Fitting a minibinder to a bacterial peroxiredoxin

This site on the thioredoxin-dependent peroxiredoxin of a Bacteroidota bacterium posed a mixed chemical problem. Hydrophobic side chains, mostly on loops, lay beside charged groups and exposed backbone, so a binder had to cover the greasy surface without leaving polar atoms buried and unpaired. The design was a 91-residue minibinder that faced the site with its first and second helices.

Target: MSTKLKPGDIAPDFELFDQNLNKFRLGDLINDKPVVIFFYPKDETKICTKEACCFRDKYDEFIKHGVEVIGISCDSVESHQIFSDKHKLPYRILSDREGSVKDAYGVSKVLGIIKGRETFVVNKEGKIIKIYRDAFSGEEHVEQALEALN

Starting binder: GLERQARRTAYTIRMARLIMRKGLPKLRASRADFLHIRRNRGNYTRQELRDARELFLEYRDMYRTLYAAYFRQRRVLAYLNRRGGLNVPIN

The predicted pose of the binder on its target:
Amino acid sequence: MSTKLKPGDIAPDFELFDQNLNKFRLGDLINDKPVVIFFYPKDETKICTKEACCFRDKYDEFIKHGVEVIGISCDSVESHQIFSDKHKLPYRILSDREGSVKDAYGVSKVLGIIKGRETFVVNKEGKIIKIYRDAFSGEEHVEQALEALN
Amino acid sequence: GLERQARRTAYTIRMARLIMRKGLPKLRASRADFLHIRRNRGNYTRQELRDARELFLEYRDMYRTLYAAYFRQRRVLAYLNRRGGLNVPIN
């Protein structure tokens, strides 16, 4: 029996360190602001770089909606710092070294062979209102997230 | 048993096909961009050419991985159906 998350579900809470060693806890944003969470496979690959840079290039639109944008991968804090600095990412990217948050969100390898790429839009009540899953897309994740906020 | 394995194999084949269908346009577009830039490199930086090449190769490697898995699983399903006296379809 699969327990994949779906729109309407409560987003699992978590606490992770960002690229500057500051703690991020999803629960702290409940009743404050919506959150866009994008899980990506690995810092510095070209598809992941396109995705991250597209979120950066559209960042002002997310801020206009009062939305927090965060990226999550299993890379180290140090890798995230380098990746973030190199590409001037204005949002937080969180280090899920153990993969426990990825697992809690049901982000798994597609068919056990292709690393998953999934974006969750969480409203300020903590409910998931959009899930977009596409291992091949970078830019579409951003478009789908913005669509869910309008 | 063999029927459960065959059903699981059929599901994997169907999902691989769907994912390949979504990925093929990305592969084609990235290949076209790379070839265009390579053919017109006087209009592009070396970094732009390198980035286009690497993006194409990433999509190609992902697609080739799915392609290999798709055909491997089709052969596995055919074997399971024959061995188990089954007729589990892909559809």

All structures and binding effects here, however plausible, were computed rather than measured. Every swap was made in the binder, and each variant was compared with the working design, the best one up to that point.

1. D51Q/E58S/M62V/Y63W altered helix 2. D51 had formed a salt bridge with target K46, E58 had hydrogen-bonded to the backbone of target K46 and I47, M62 had rested on target I114, A135 and F136, and Y63 had grazed F136. According to the prediction, the swaps made the binder far worse at holding the target. No reliable bound arrangement emerged, so no single swap could be blamed.

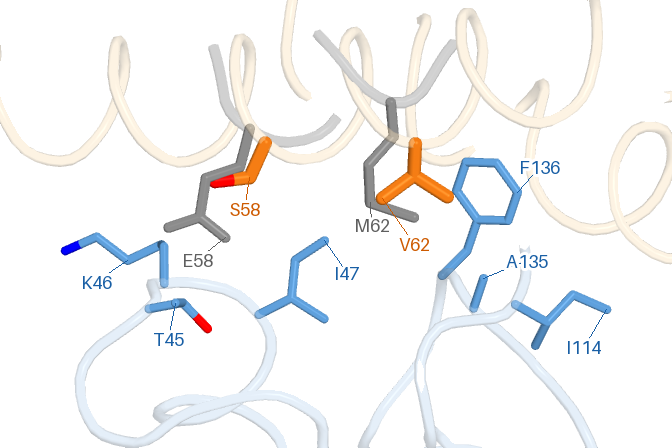
M62V and E58S near target K46, I47, I114 and F136, with old side chains gray, new ones orange and target residues blue. These views use one predicted model apiece and draw its polar contacts as dashes; only those that persist from model to model count as bonds in the text.

2. D51E/M62K/T65Y/L66H revisited D51 and M62, along with T65, which had touched target I113 and I114, and L66, which had touched I114 and F136. The variant behaved in the model as a severely compromised binder. Its placement was uncertain, but charged and polar side chains plausibly suited this hydrophobic patch poorly.

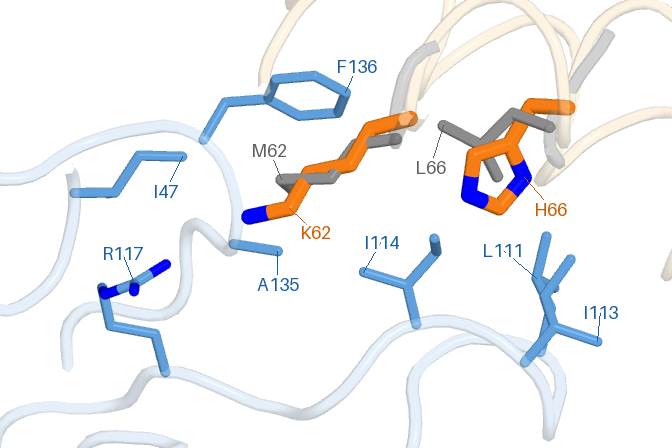
M62K and L66H, overlaid on the earlier pose, near target I47, I114 and F136.

3. I19Y/E54D/A69F/Q73K spanned both helices. I19 had lain against target V110, L111 and F136, E54 had paired with target K46, A69 had scarcely reached target I113, and Q73 had lacked a steady partner. In silico, affinity improved, and this became the working design. Y19 covered V110 and L111, D54 touched K46 without the salt bridge, K73 stayed unengaged, and F69 settled against L111 and I113. The F69 ring may have buried surface that alanine left exposed, though its contribution was not isolated.

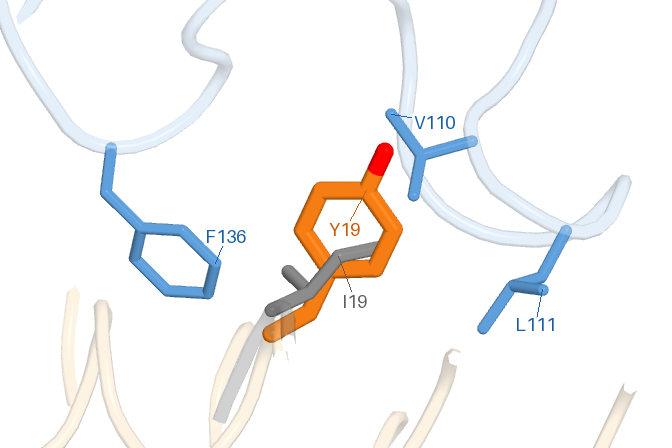
I19Y beside target V110, L111 and F136.

4. M62F put a ring in place of the flexible helix 2 methionine that had met target I114, A135 and F136. Predicted affinity sank below that of the working design, so methionine stayed. F62 touched I47 and F136, binder T65 lost target I114, and binder K26 gained a hydrogen bond to target S137. In this sequence, the ring may have fitted only at the cost of covering I114.

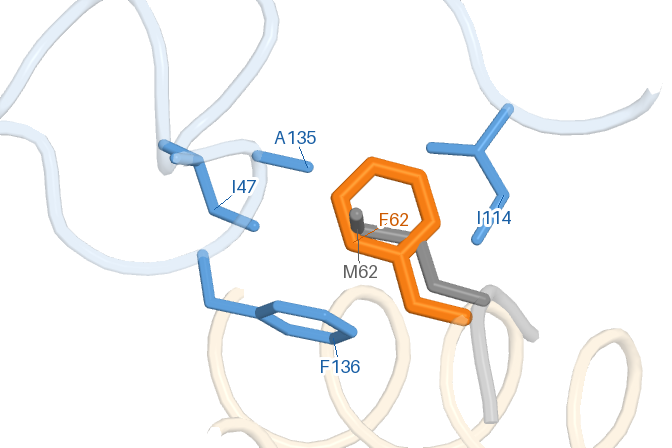
M62F among target I47, I114, A135 and F136.

5. M15F/A16Y/D51Y/T65F introduced aromatics where M15 and A16 had brushed target L111, D51 had paired with target K46, and T65 had touched target I113 and I114. It yielded a binder expected to grip far less firmly. The model found no dependable pose; crowding was a possible cause.

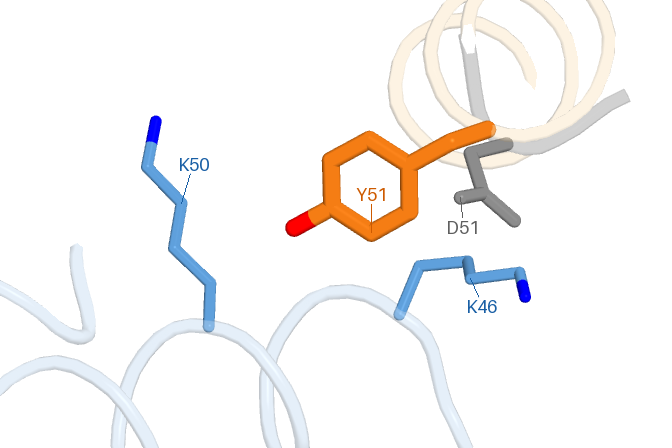
D51Y near target K46 and K50.

6. G23V added a side chain on helix 1, where glycine had hardly met target F136. According to the prediction, the binder held the target better, and the swap was kept. V23 nestled against F136, probably filling a gap beside the ring, and valine may also have steadied the helix relative to glycine. Binder M62 gained target I47, while Y59, M62 and L66 each gave up some other packing.

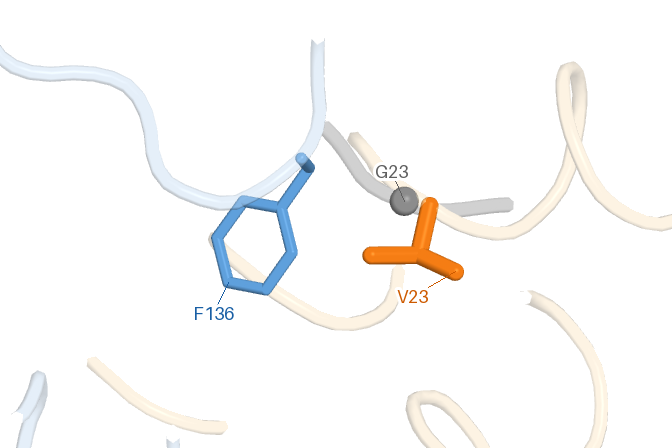
G23V beside target F136.

7. Y19G/K22Y/T65M changed Y19, by then against target V110, L111 and F136; K22, salt-bridged to target D134; and T65, against target I113 and I114. The variant was modelled as a much poorer binder. G19 had no lasting contact, Y22 hydrogen-bonded to D134 and touched F136, and M65 kept threonine's partners. Lost charge pairing, including that of binder K26 with target E140, may have hurt, as may glycine within a helix.

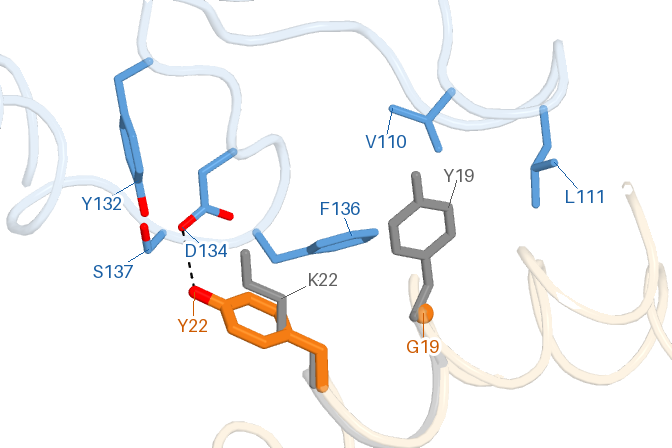
K22Y and Y19G near target V110, L111, D134 and F136.

8. Y19F/D51R/L66E removed the hydroxyl from that same tyrosine, reversed the charge facing target K46, and replaced the leucine on target F136. In silico, affinity declined steeply. No trustworthy complex was obtained, but arginine beside lysine and a carboxylate against a nonpolar ring were both plausible liabilities.

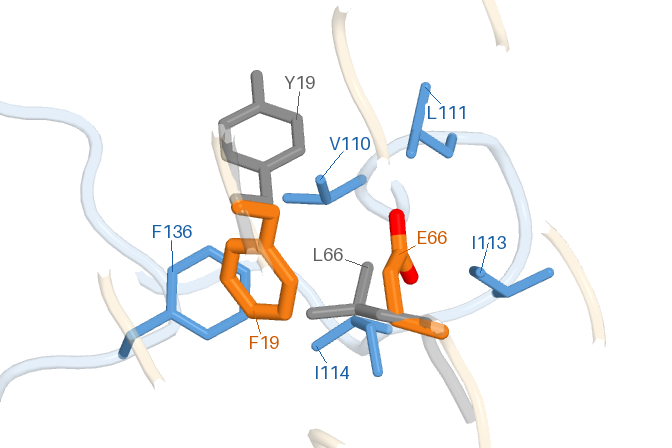
Y19F and L66E, overlaid on the earlier pose, near target V110, L111, I114 and F136.

9. P25G/D33N/M62F combined swaps at helix 1 positions that had no regular target partner with another at M62, then touching target I47 and F136. Predicted affinity rose, and all three entered the working design. G25 and N33 remained off the interface, while F62 reached I114 as well as I47 and F136, and binder L66 regained I114. Since M62F had hurt in variant 4, its effect may have depended on V23 or the accompanying swaps, or those swaps may have supplied the gain themselves.

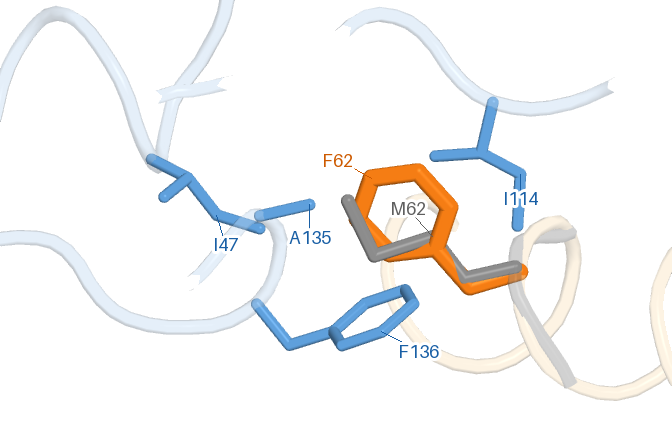
M62F with target I47, I114, A135 and F136.

10. D51W replaced the aspartate salt-bridged to target K46. It yielded a binder predicted to grip about as firmly, and D51 was retained. W51 lay against target K46 and T49, while binder D54 took up a salt bridge with K46, which probably compensated.

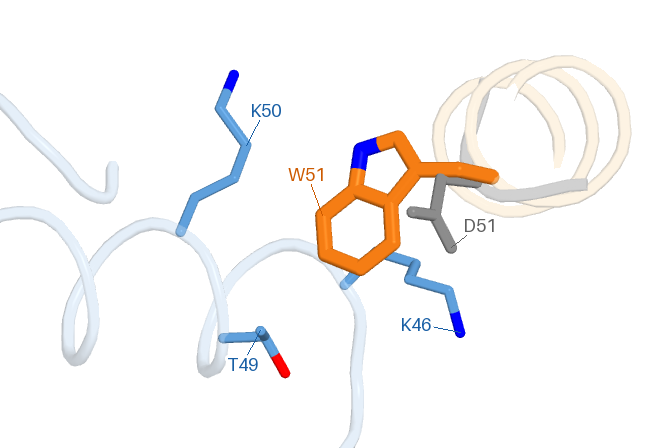
D51W near target K46, T49 and K50.

11. A16W enlarged a helix 1 alanine that had only skimmed target L111. According to the prediction, this made the binder far worse at holding the target. No convincing pose remained. The position probably lacked room for a large ring, which would also fit the result of variant 5, containing A16Y.

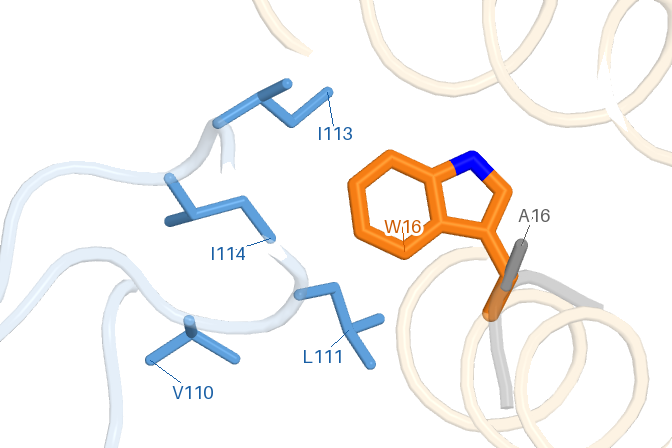
A16W near target V110, L111, I113 and I114.

12. T12E/K22R/E58L/F69W changed T12, which had grazed target L111; K22, paired with target D134; E58, bonded to the backbone of target K46 and I47; and F69, against target L111 and I113. The variant behaved computationally as a badly weakened binder. E12, R22 and W69 preserved their predecessors' contacts, but L58 merely leaned on I47. Leucine's side chain cannot accept hydrogen bonds, making that loss the likeliest cause.

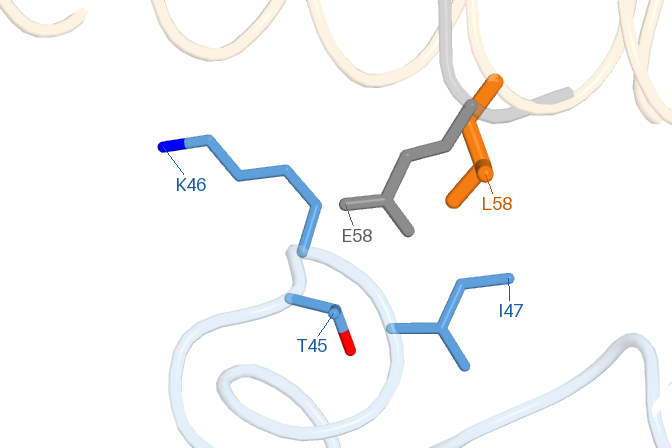
E58L beside target T45, K46 and I47.

13. D54N/L55A/E58Q/Y59F altered E58 and its helix 2 neighbors. D54 and L55 had touched target K46, L55 had also reached K50, and Y59 had rested on target I47 while hydrogen-bonding to the F136 backbone. In silico, affinity fell sharply. N54 still met K46, but A55 lost contact, Q58 bonded only to I47, and F59 lacked the hydroxyl that had held F136. Weaker backbone anchoring and thinner packing probably shared responsibility.

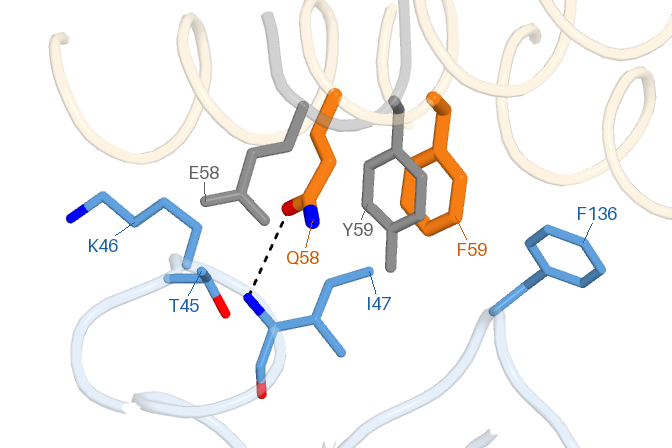
E58Q and Y59F near target K46, I47 and F136.

14. Y19T shortened the helix 1 side chain spanning target V110, L111 and F136. Predicted affinity stayed roughly level, and the working design kept tyrosine. T19 touched only F136; binder Y59 gained packing there, while T65 and L66 lost some of theirs. The contacts did not explain why so little changed.

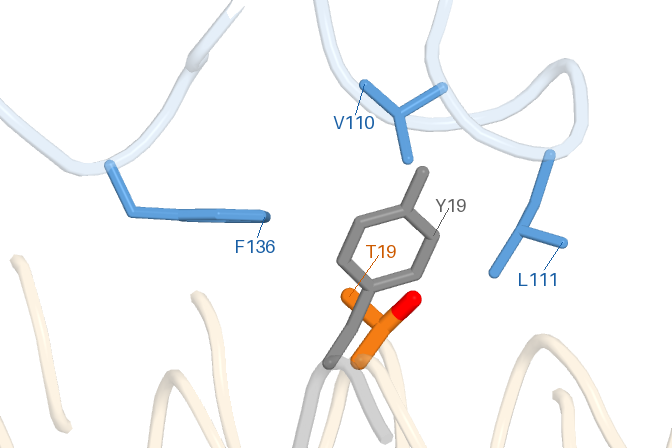
Y19T beside target V110, L111 and F136.

15. Y19H/V23G/Y59H/Y67H changed Y19 again, together with V23 on target F136, Y59 between target I47 and the F136 backbone, and Y67, which had no stable contact. It yielded a binder expected to grip much less firmly. H59 preserved tyrosine's interactions and H67 stayed unengaged, but H19 reached only V110, G23 just brushed F136, and binder F62 and T65 lost target I114. Reduced hydrophobic coverage was the likely reason, consistent with variant 6.

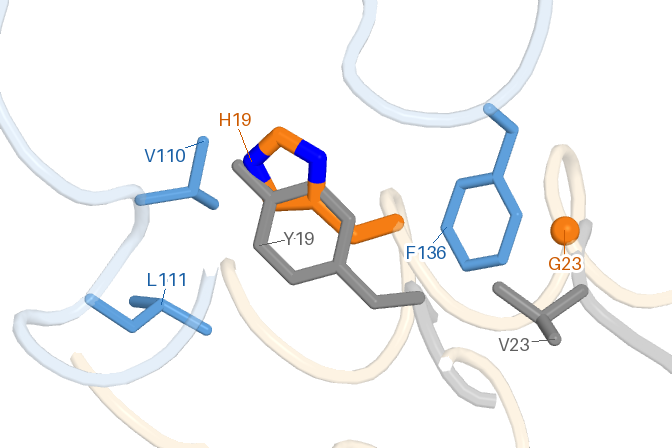
Y19H and V23G near target V110, L111 and F136.

Variant 9 was the best overall, carrying I19Y/G23V/P25G/D33N/E54D/M62F/A69F/Q73K. It was predicted to bind far better than the starting design, with a confidently modelled interface.

Final binder: GLERQARRTAYTIRMARLYMRKVLGKLRASRANFLHIRRNRGNYTRQELRDARDLFLEYRDFYRTLYAFYFRKRRVLAYLNRRGGLNVPIN

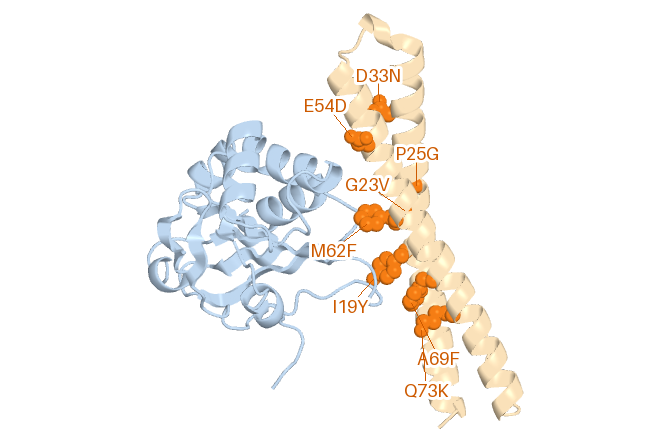
The final complex, with the target pale blue, the binder pale orange and side chains that differ from the start as orange spheres.

The predictions favored broad nonpolar coverage of target I47, V110, L111, I113, I114 and F136. The binder supplied it through a compact hydrophobe at V23, rings at Y19, F62 and F69, and the smaller T65 and L66. Position 19 also accepted threonine, and phenylalanine at 62 appeared to depend on its surroundings.

Around that patch, the favored designs kept E58 and Y59 hydrogen-bonded to target backbone, a positive residue at 22 facing target D134, and an acid at 51 or 54 facing target K46. The predictions argued against a bulky ring at 16 and, less certainly because the swaps came in groups, against charge at 62 or 66, glycine at 19, and loss of the carboxylate at 58.